Scientist: The target is a fibronectin type-III domain of Drosophila melanogaster Protein sevenless: AGGKPHSLKALLGAQAAKISWKEPERNPYQSADAARSWSYELEVLDVASQSAFSIRNIRGPIFGLQRLQPDNLYQLRVRAINVDGEPGEWTEPLAARTWPL

The starting binder is a nanobody: QVQLVESGGGLVQAGGSLRLSCAASGFTFSLYTMGWYRQAPGKQRELVAAINSSRNEAYADFVEGRFTISRGNAKNTVYLQMNSLSVEDTAVYYCATSSDTHVQFISEYWGQGTQVTVSS

In silico complex, binder last:
Amino acid sequence: AGGKPHSLKALLGAQAAKISWKEPERNPYQSADAARSWSYELEVLDVASQSAFSIRNIRGPIFGLQRLQPDNLYQLRVRAINVDGEPGEWTEPLAARTWPL
Amino acid sequence: QVQLVESGGGLVQAGGSLRLSCAASGFTFSLYTMGWYRQAPGKQRELVAAINSSRNEAYADFVEGRFTISRGNAKNTVYLQMNSLSVEDTAVYYCATSSDTHVQFISEYWGQGTQVTVSS
């Protein structure tokens, strides 16, 4: 598995969010080709309901969330998935609250 | 005339597997988000999984890595591979679709459903 993504950020609206991160740091002595095939998994936890869902097969270091509840607290985390389907470590959770309508 | 026809449900022992299929017609399949919902008796209908035209896949937390959604655009068919089934998975499973490309959005159209029953 690859390393851990970092610099997880969220730009929030009332019912949407733009989530971005940076690719895991690479070992400078390893082939760059091993890292090119990563996909990402984003986990979204609704803190109030304790309900969660995940989005898989994200190719870039960015994802747009839609249909979020307004004025609601979420925890977000991301991990990289290698070509063999093996997950790396999750980011630390990012707490994020959508705006009220 | 959107039509969604589910198949592959049935009775299965706990720990077993099933593969659900949904044949779709009446719309440009490759541009639509496809998904699966389920409803157990006395419970609200809940999302299980969805796959959009970009092939991003969304899963409810209760799936816990046991189910995989996929789509065969050449066959206008969406699939749900269900492994490690337990009695809590017993429900009617509905195929659903939407022209909305967001993987978190389902559904404008529904199939008739297929029963999945998991025995202990």
């Amino acid at each position: 598995a690859g390393g851990k993504p970092h610099s997880l950020k969220a730009l929030l609206g009332a019912q949407a969010a733009k989530i971005s991160w940076k690719e895991p740091e690479r070992n400078p002595y390893q082939s760059a080709d091993a890292a090119r095939s990563w996909s990402y998994e984003l986990e979204v936890l609704d803190v109030a309901s304790q309900s969660a869902f995940s989005i898989r097969n994200i190719r870039g270091p960015i994802f747009g969330l839609q249909r979020l509840q307004p004025d609601n607290l979420y925890q977000l985390r991301v991990r990289a998935i290698n070509v063999d389907g093996e997950p790396g470590e999750w980011t630390e959770p990012l707490a994020a609250r959508t705006w009220p309508l | 005339q959107v039509q969604l026809v589910e198949s592959g449900g049935g009775l299965v022992q706990a720990g077993g597997s099933l593969r659900l299929s949904c044949a779709a017609s009446g719309f440009t399949f490759s541009l639509y988000t496809m998904g699966w919902y389920r409803q157990a008796p006395g419970k609200q209908r809940e999302l299980v999984a969805a796959i959009n035209s970009s092939r991003n896949e969304a899963y409810a937390d209760f799936v816990e890595g046991r189910f995989t959604i996929s789509r065969g655009n050449a066959k206008n068919t969406v699939y749900l591979q269900m492994n490690s089934l337990s009695v809590e998975d017993t429900a009617v499973y509905y195929c659903a679709t939407s022209s909305d490309t967001h993987v978190q959005f389902i559904s404008e159209y529904w199939g008739q459903g297929t029963q999945v029953t998991v025995s202990s």

Where do they meet?

Colleague: Along target strand residues Q50 to N57 and F63 to L65, and loop residues Q66 and R67. The binder's CDR2 and framework D61 pair with the first strand through backbone hydrogen bonds, while CDR3 reaches across to the loop. Numbering is sequential along each chain, not an antibody scheme. All structures and binding effects here are computed, not measured.

Scientist: What does N56→R + Q104→N do?

Colleague: Binder N56 hydrogen-bonds to the target's N57 backbone and rests on F63. Binder Q104 lies against target F53, L65 and Q66, bonding to the Q66 backbone. Predicted affinity is far lower, and no reliable complex emerges. Arginine may crowd the site, or the shorter asparagine may miss its hydrogen bond.

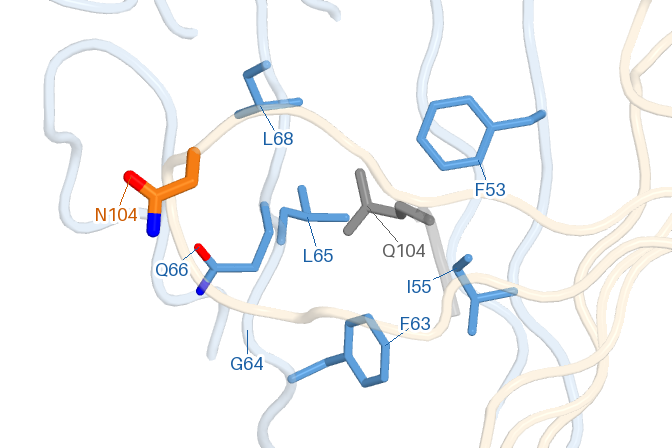
Q104→N is overlaid on the earlier pose near target F53, L65 and Q66, with the old side chain gray, the new orange and target residues blue. The close-ups each come from a single predicted structure, whose polar contacts are dashed; the text counts only contacts that most of the models share.

Scientist: And A58→S + Y59→F?

Colleague: Binder A58 grazes target S54 and I55, while binder Y59 pairs backbones with target S54 and leans on R56. This design ranks far lower, with no dependable placement. Serine may be too polar beside target I55, or the tyrosine hydroxyl may matter in a way the contacts do not show.

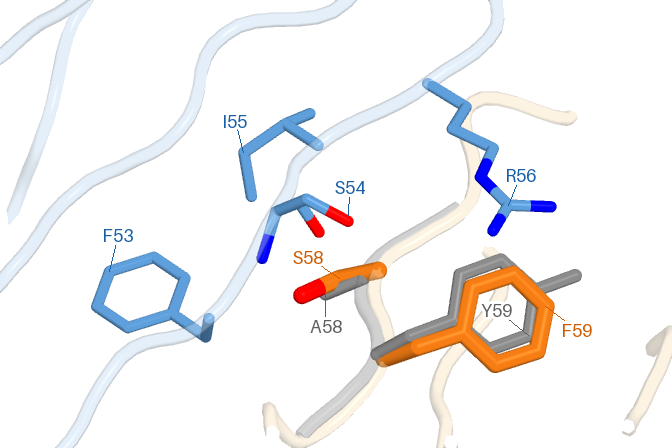
A58→S + Y59→F is overlaid on the earlier pose beside target F53 to R56.

Scientist: What about R55→S + F105→R?

Colleague: Binder R55 makes a backbone hydrogen bond to target N57, and binder F105 sits against target R67. The pair is predicted to be severely damaging, and the pose is uncertain. Repulsion between the new arginine and target R67 is one possible cause.

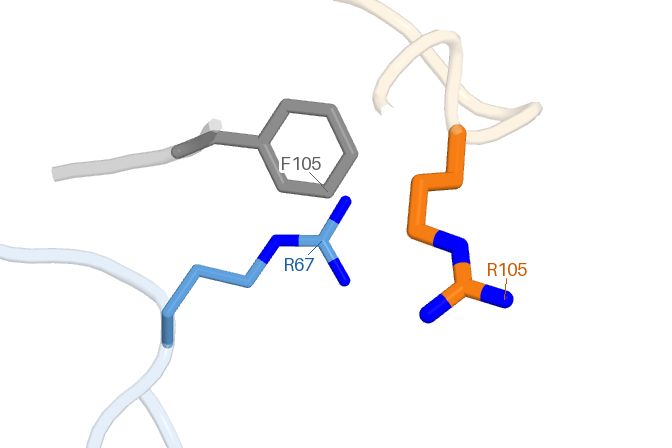
F105→R is overlaid on the earlier pose beside target R67.

Scientist: How does N56→D + F105→A fare?

Colleague: It replaces the amide bonded to target N57 and the ring against target R67. It scores far below the start, with no trustworthy complex. Aspartate cannot donate the hydrogen bond that asparagine does, though losing the ring may contribute.

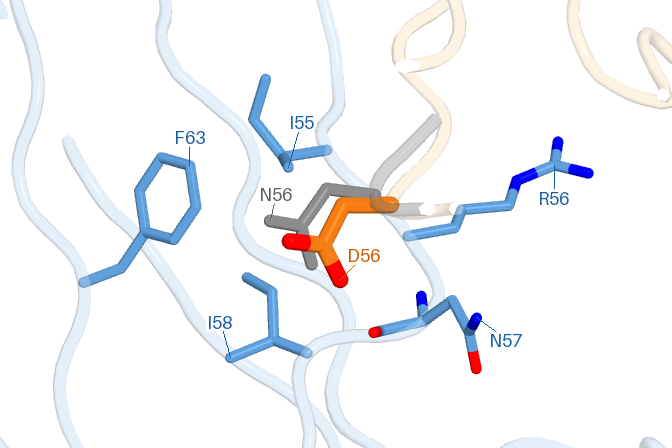
N56→D is overlaid on the earlier pose near target N57 and F63.

Scientist: What happens with Y32→R + N56→V?

Colleague: Binder Y32, in CDR1, has no steady target contact, and binder N56 meets target N57 and F63. Predicted affinity is far higher, and this becomes the incumbent, the design to build on. Binder R32 makes no steady contact either, while V56 brushes target I55 to I58 and F63. Binder H102 gains contact with target F63 and a hydrogen bond to the G64 backbone. Binder Q104 gains a backbone bond to target R67, as binder F105 loosens from it. Valine favors strand conformations and may help seat the binder, but neither change is tested alone.

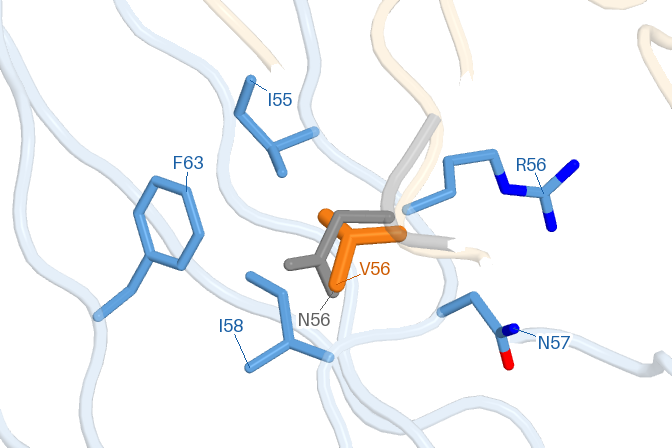
N56→V is shown with target I55 to I58 and F63.

Scientist: What of H102→N + Q104→L?

Colleague: Binder H102 engages target F63, G64 and Q66, and binder Q104 engages target F53, Q66 and R67. The design ranks far below the incumbent. Asparagine only skims target Q66, and leucine skims target I55 and F63. Lost hydrogen bonds and looser packing probably account for the drop.

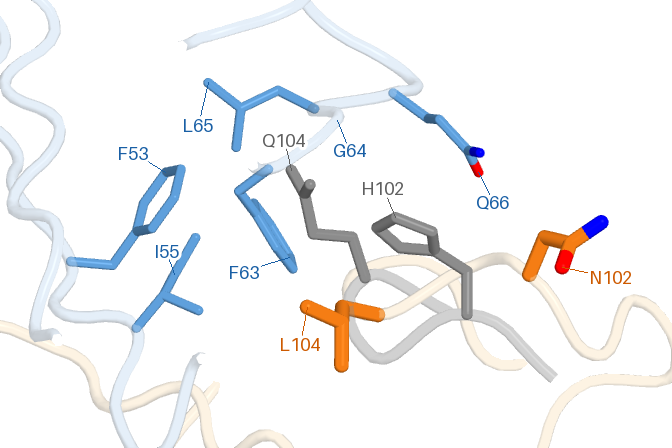
H102→N + Q104→L is shown with target F53, I55 and F63 to Q66.

Scientist: And E57→R + H102→Y?

Colleague: Binder E57 pairs backbones with target R56, and the histidine bonds to target G64. By the model, this design is much less likely to bind, and its placement is unresolved. Arginine could repel target R56, and tyrosine may not fit where histidine does.

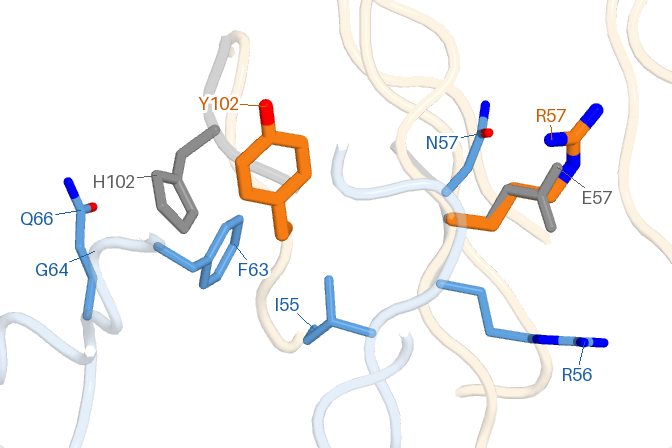
E57→R + H102→Y is overlaid on the earlier pose near target R56, F63 and G64.

Scientist: How about E57→D + F105→I?

Colleague: The glutamate pairs with target R56, and the phenylalanine now only grazes target R67. Predicted affinity is much lower, without a reliable pose. Charge is preserved, so side-chain length or aspartate's poor strand preference may matter, although isoleucine could share the blame.

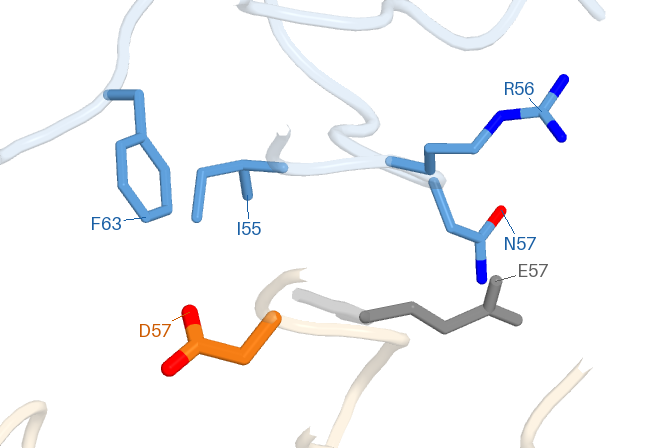
E57→D is overlaid on the earlier pose beside target I55 to N57 and F63.

Scientist: What does H102→S + F105→A give?

Colleague: The histidine contacts target F63, G64 and Q66, and the phenylalanine lightly meets target R67. This scores below the incumbent. Serine just brushes target Q66 and R67, and alanine brushes R67. That target arginine also loses its bond with binder Q104 and its packing with binder I106. Serine is probably too small to hold CDR3 as histidine does.

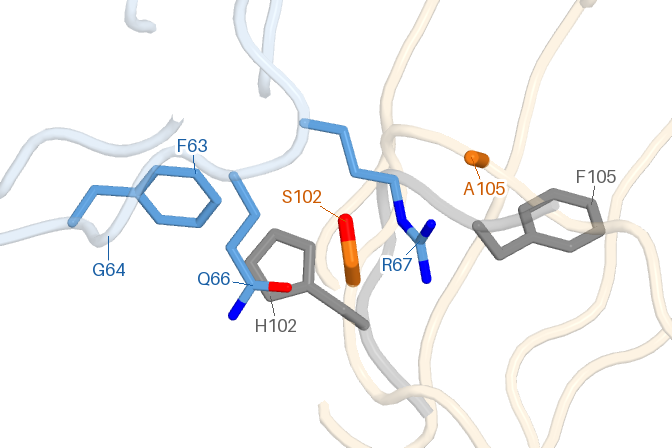
H102→S + F105→A is shown with target F63, G64, Q66 and R67.

Scientist: And E57→A + Y59→W?

Colleague: These binder residues pair backbones with target R56 and S54. The changes are predicted to be very damaging. The binder adopts a different pose, its A57 pairing with target Q66 and its W59 with target G64. That suggests side chains help select which strand pairs, even though the backbone makes the bonds.

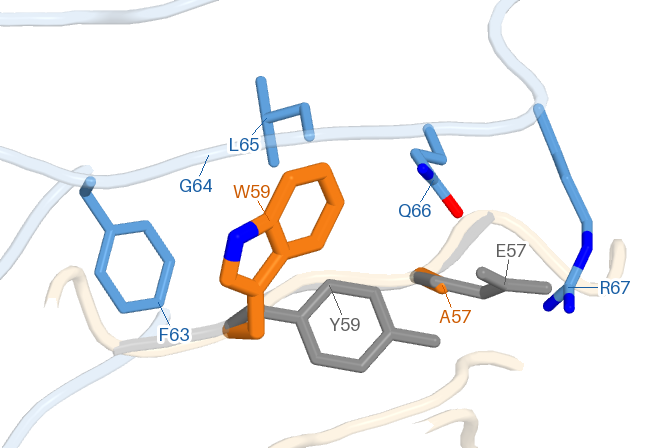
E57→A + Y59→W is shown near target G64 and Q66, with the old binder overlaid on the new pose.

Scientist: What about A58→L + Q104→Y?

Colleague: The alanine skims target S54 and I55, and the glutamine rests on target F53 and bonds with Q66 and R67. The design ranks far lower. Leucine reaches target F53, tyrosine lies against target F53, R67 and L68, and binder V56 gains target I58. However, the glutamine's bonds vanish, binder H102 loses target F63 and G64, and binder V103 loses target I55. The bulky tyrosine plausibly displaces CDR3.

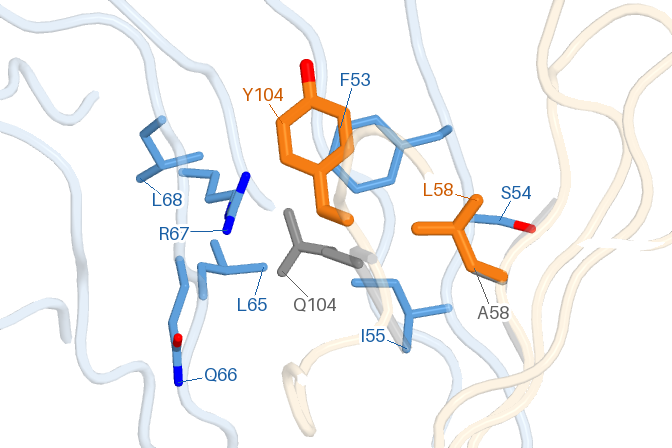
A58→L + Q104→Y is shown with target F53 to I55 and L65 to L68.

Scientist: How does A58→I + F105→A compare?

Colleague: Both old residues make only light contact, alanine with target S54 and I55, phenylalanine with target R67. This design scores above the incumbent and replaces it. Isoleucine nestles against target F53 and I55, while the new alanine grazes target R67. Covering that hydrophobic patch is the likely benefit, though the two effects are not separated.

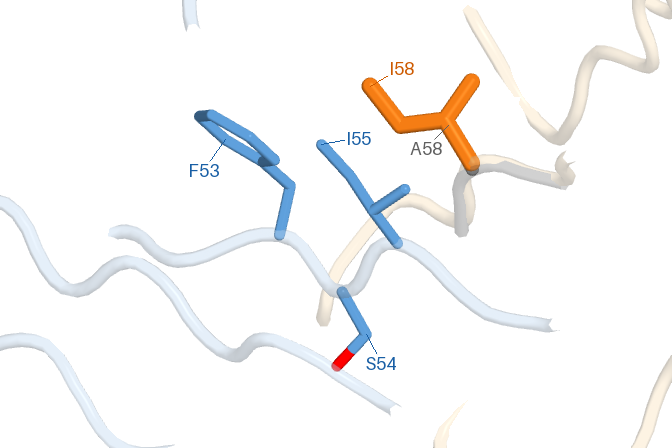
A58→I is shown with target F53, S54 and I55.

Scientist: And I58→M + Y59→D?

Colleague: Binder I58 covers target F53 and I55, and binder Y59 holds target S54 and R56. Predicted affinity falls sharply, and no convincing complex forms. Aspartate removes the aromatic surface and may weaken strand pairing, while flexible methionine may fit less snugly.

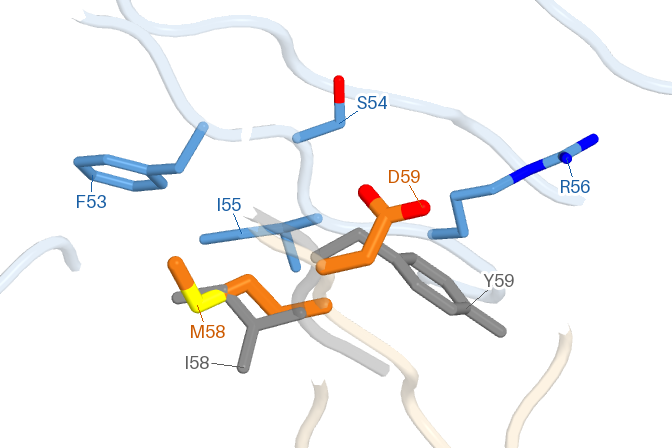
I58→M + Y59→D is overlaid on the earlier pose beside target F53 to R56.

Scientist: What comes of S54→D + E57→G?

Colleague: The binder's S54 has no steady contact, and its E57 pairs with target R56. The model makes binding far less likely and leaves the pose in doubt. Glycine may leave the pairing strand too flexible, but the aspartate's role is unclear.

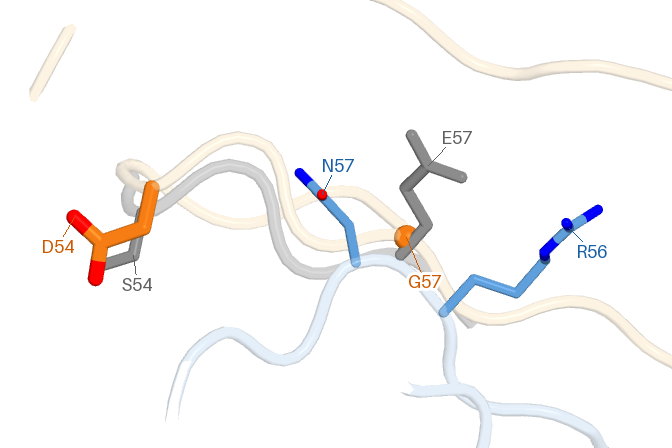
S54→D + E57→G is overlaid on the earlier pose near target R56 and N57.

Scientist: What about D100→E + S107→P?

Colleague: Binder D100 forms a salt bridge with target R67, and binder S107 has no lasting contact. The pair is predicted to be advantageous and gives the new incumbent. Glutamate keeps the bridge, and proline makes no steady contact, so the contacts do not explain the gain. Longer reach or a stiffer CDR3 might.

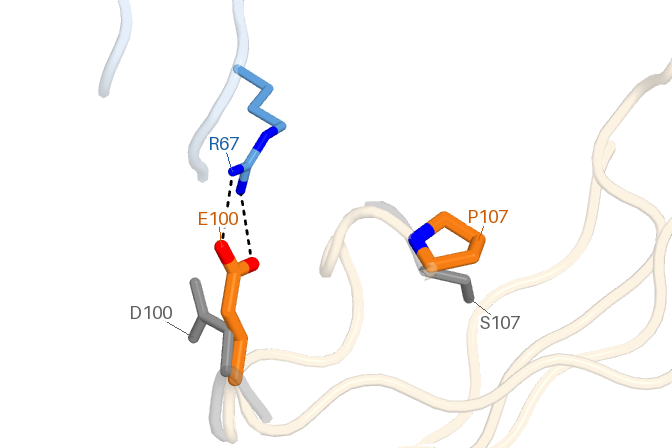
D100→E + S107→P is shown with target R67.

Scientist: And H102→Y + I106→E?

Colleague: The histidine meets target F63, G64 and Q66, and the isoleucine rests against target R67. This ranks lower. Tyrosine keeps only target Q66, and glutamate hardly reaches target R67, although binder Q104 gains target L65. Packing and a hydrogen bond are lost without a new salt bridge, which probably explains the decline.

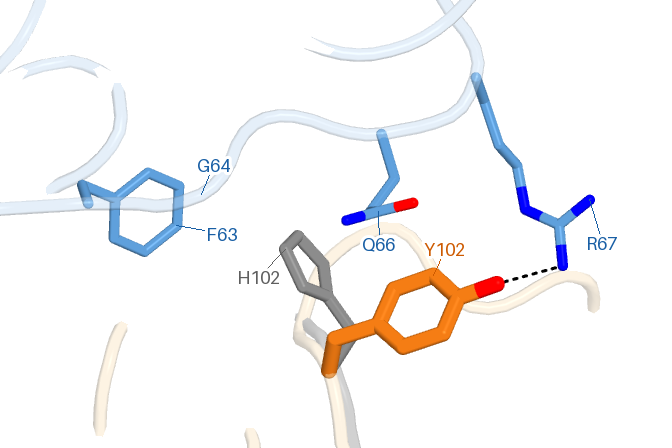
H102→Y is shown with target F63, G64, Q66 and R67.

Scientist: Which design ranks highest overall?

Colleague: The one carrying Y32→R + N56→V + A58→I + D100→E + F105→A + S107→P. Its interface is confidently modelled, and its predicted affinity is far above the start's: QVQLVESGGGLVQAGGSLRLSCAASGFTFSLRTMGWYRQAPGKQRELVAAINSSRVEIYADFVEGRFTISRGNAKNTVYLQMNSLSVEDTAVYYCATSSETHVQAIPEYWGQGTQVTVSS

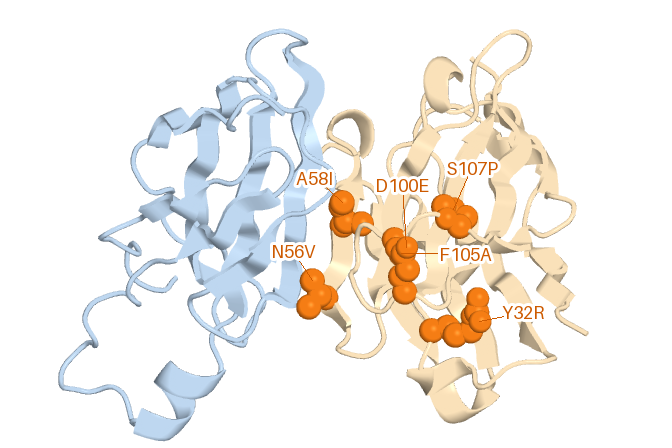
The final complex is shown with the target pale blue, the binder pale orange and side chains that differ from the start as orange spheres.

Scientist: So what does this target want from a binder?

Colleague: The predictions favor backbone bonding along target A52 to N57, through binder R55, E57, Y59 and D61. Within that binder strand, they favor valine at 56, glutamate at 57 and tyrosine at 59, with isoleucine at 58 covering target F53 and I55.

In CDR3, they favor H102 and Q104 for hydrogen bonds around target G64 to R67, and binder V103 against target I55. Target R67 is best met by an acid at binder position 100 and hydrophobic I106, while 105 needs no ring.

They disfavor designs that replace binder E57, Y59, H102 or Q104, or put arginine at 56, 57 or 105, near the target's own arginines. Every design changes two residues at once, so these single-position preferences remain inferences.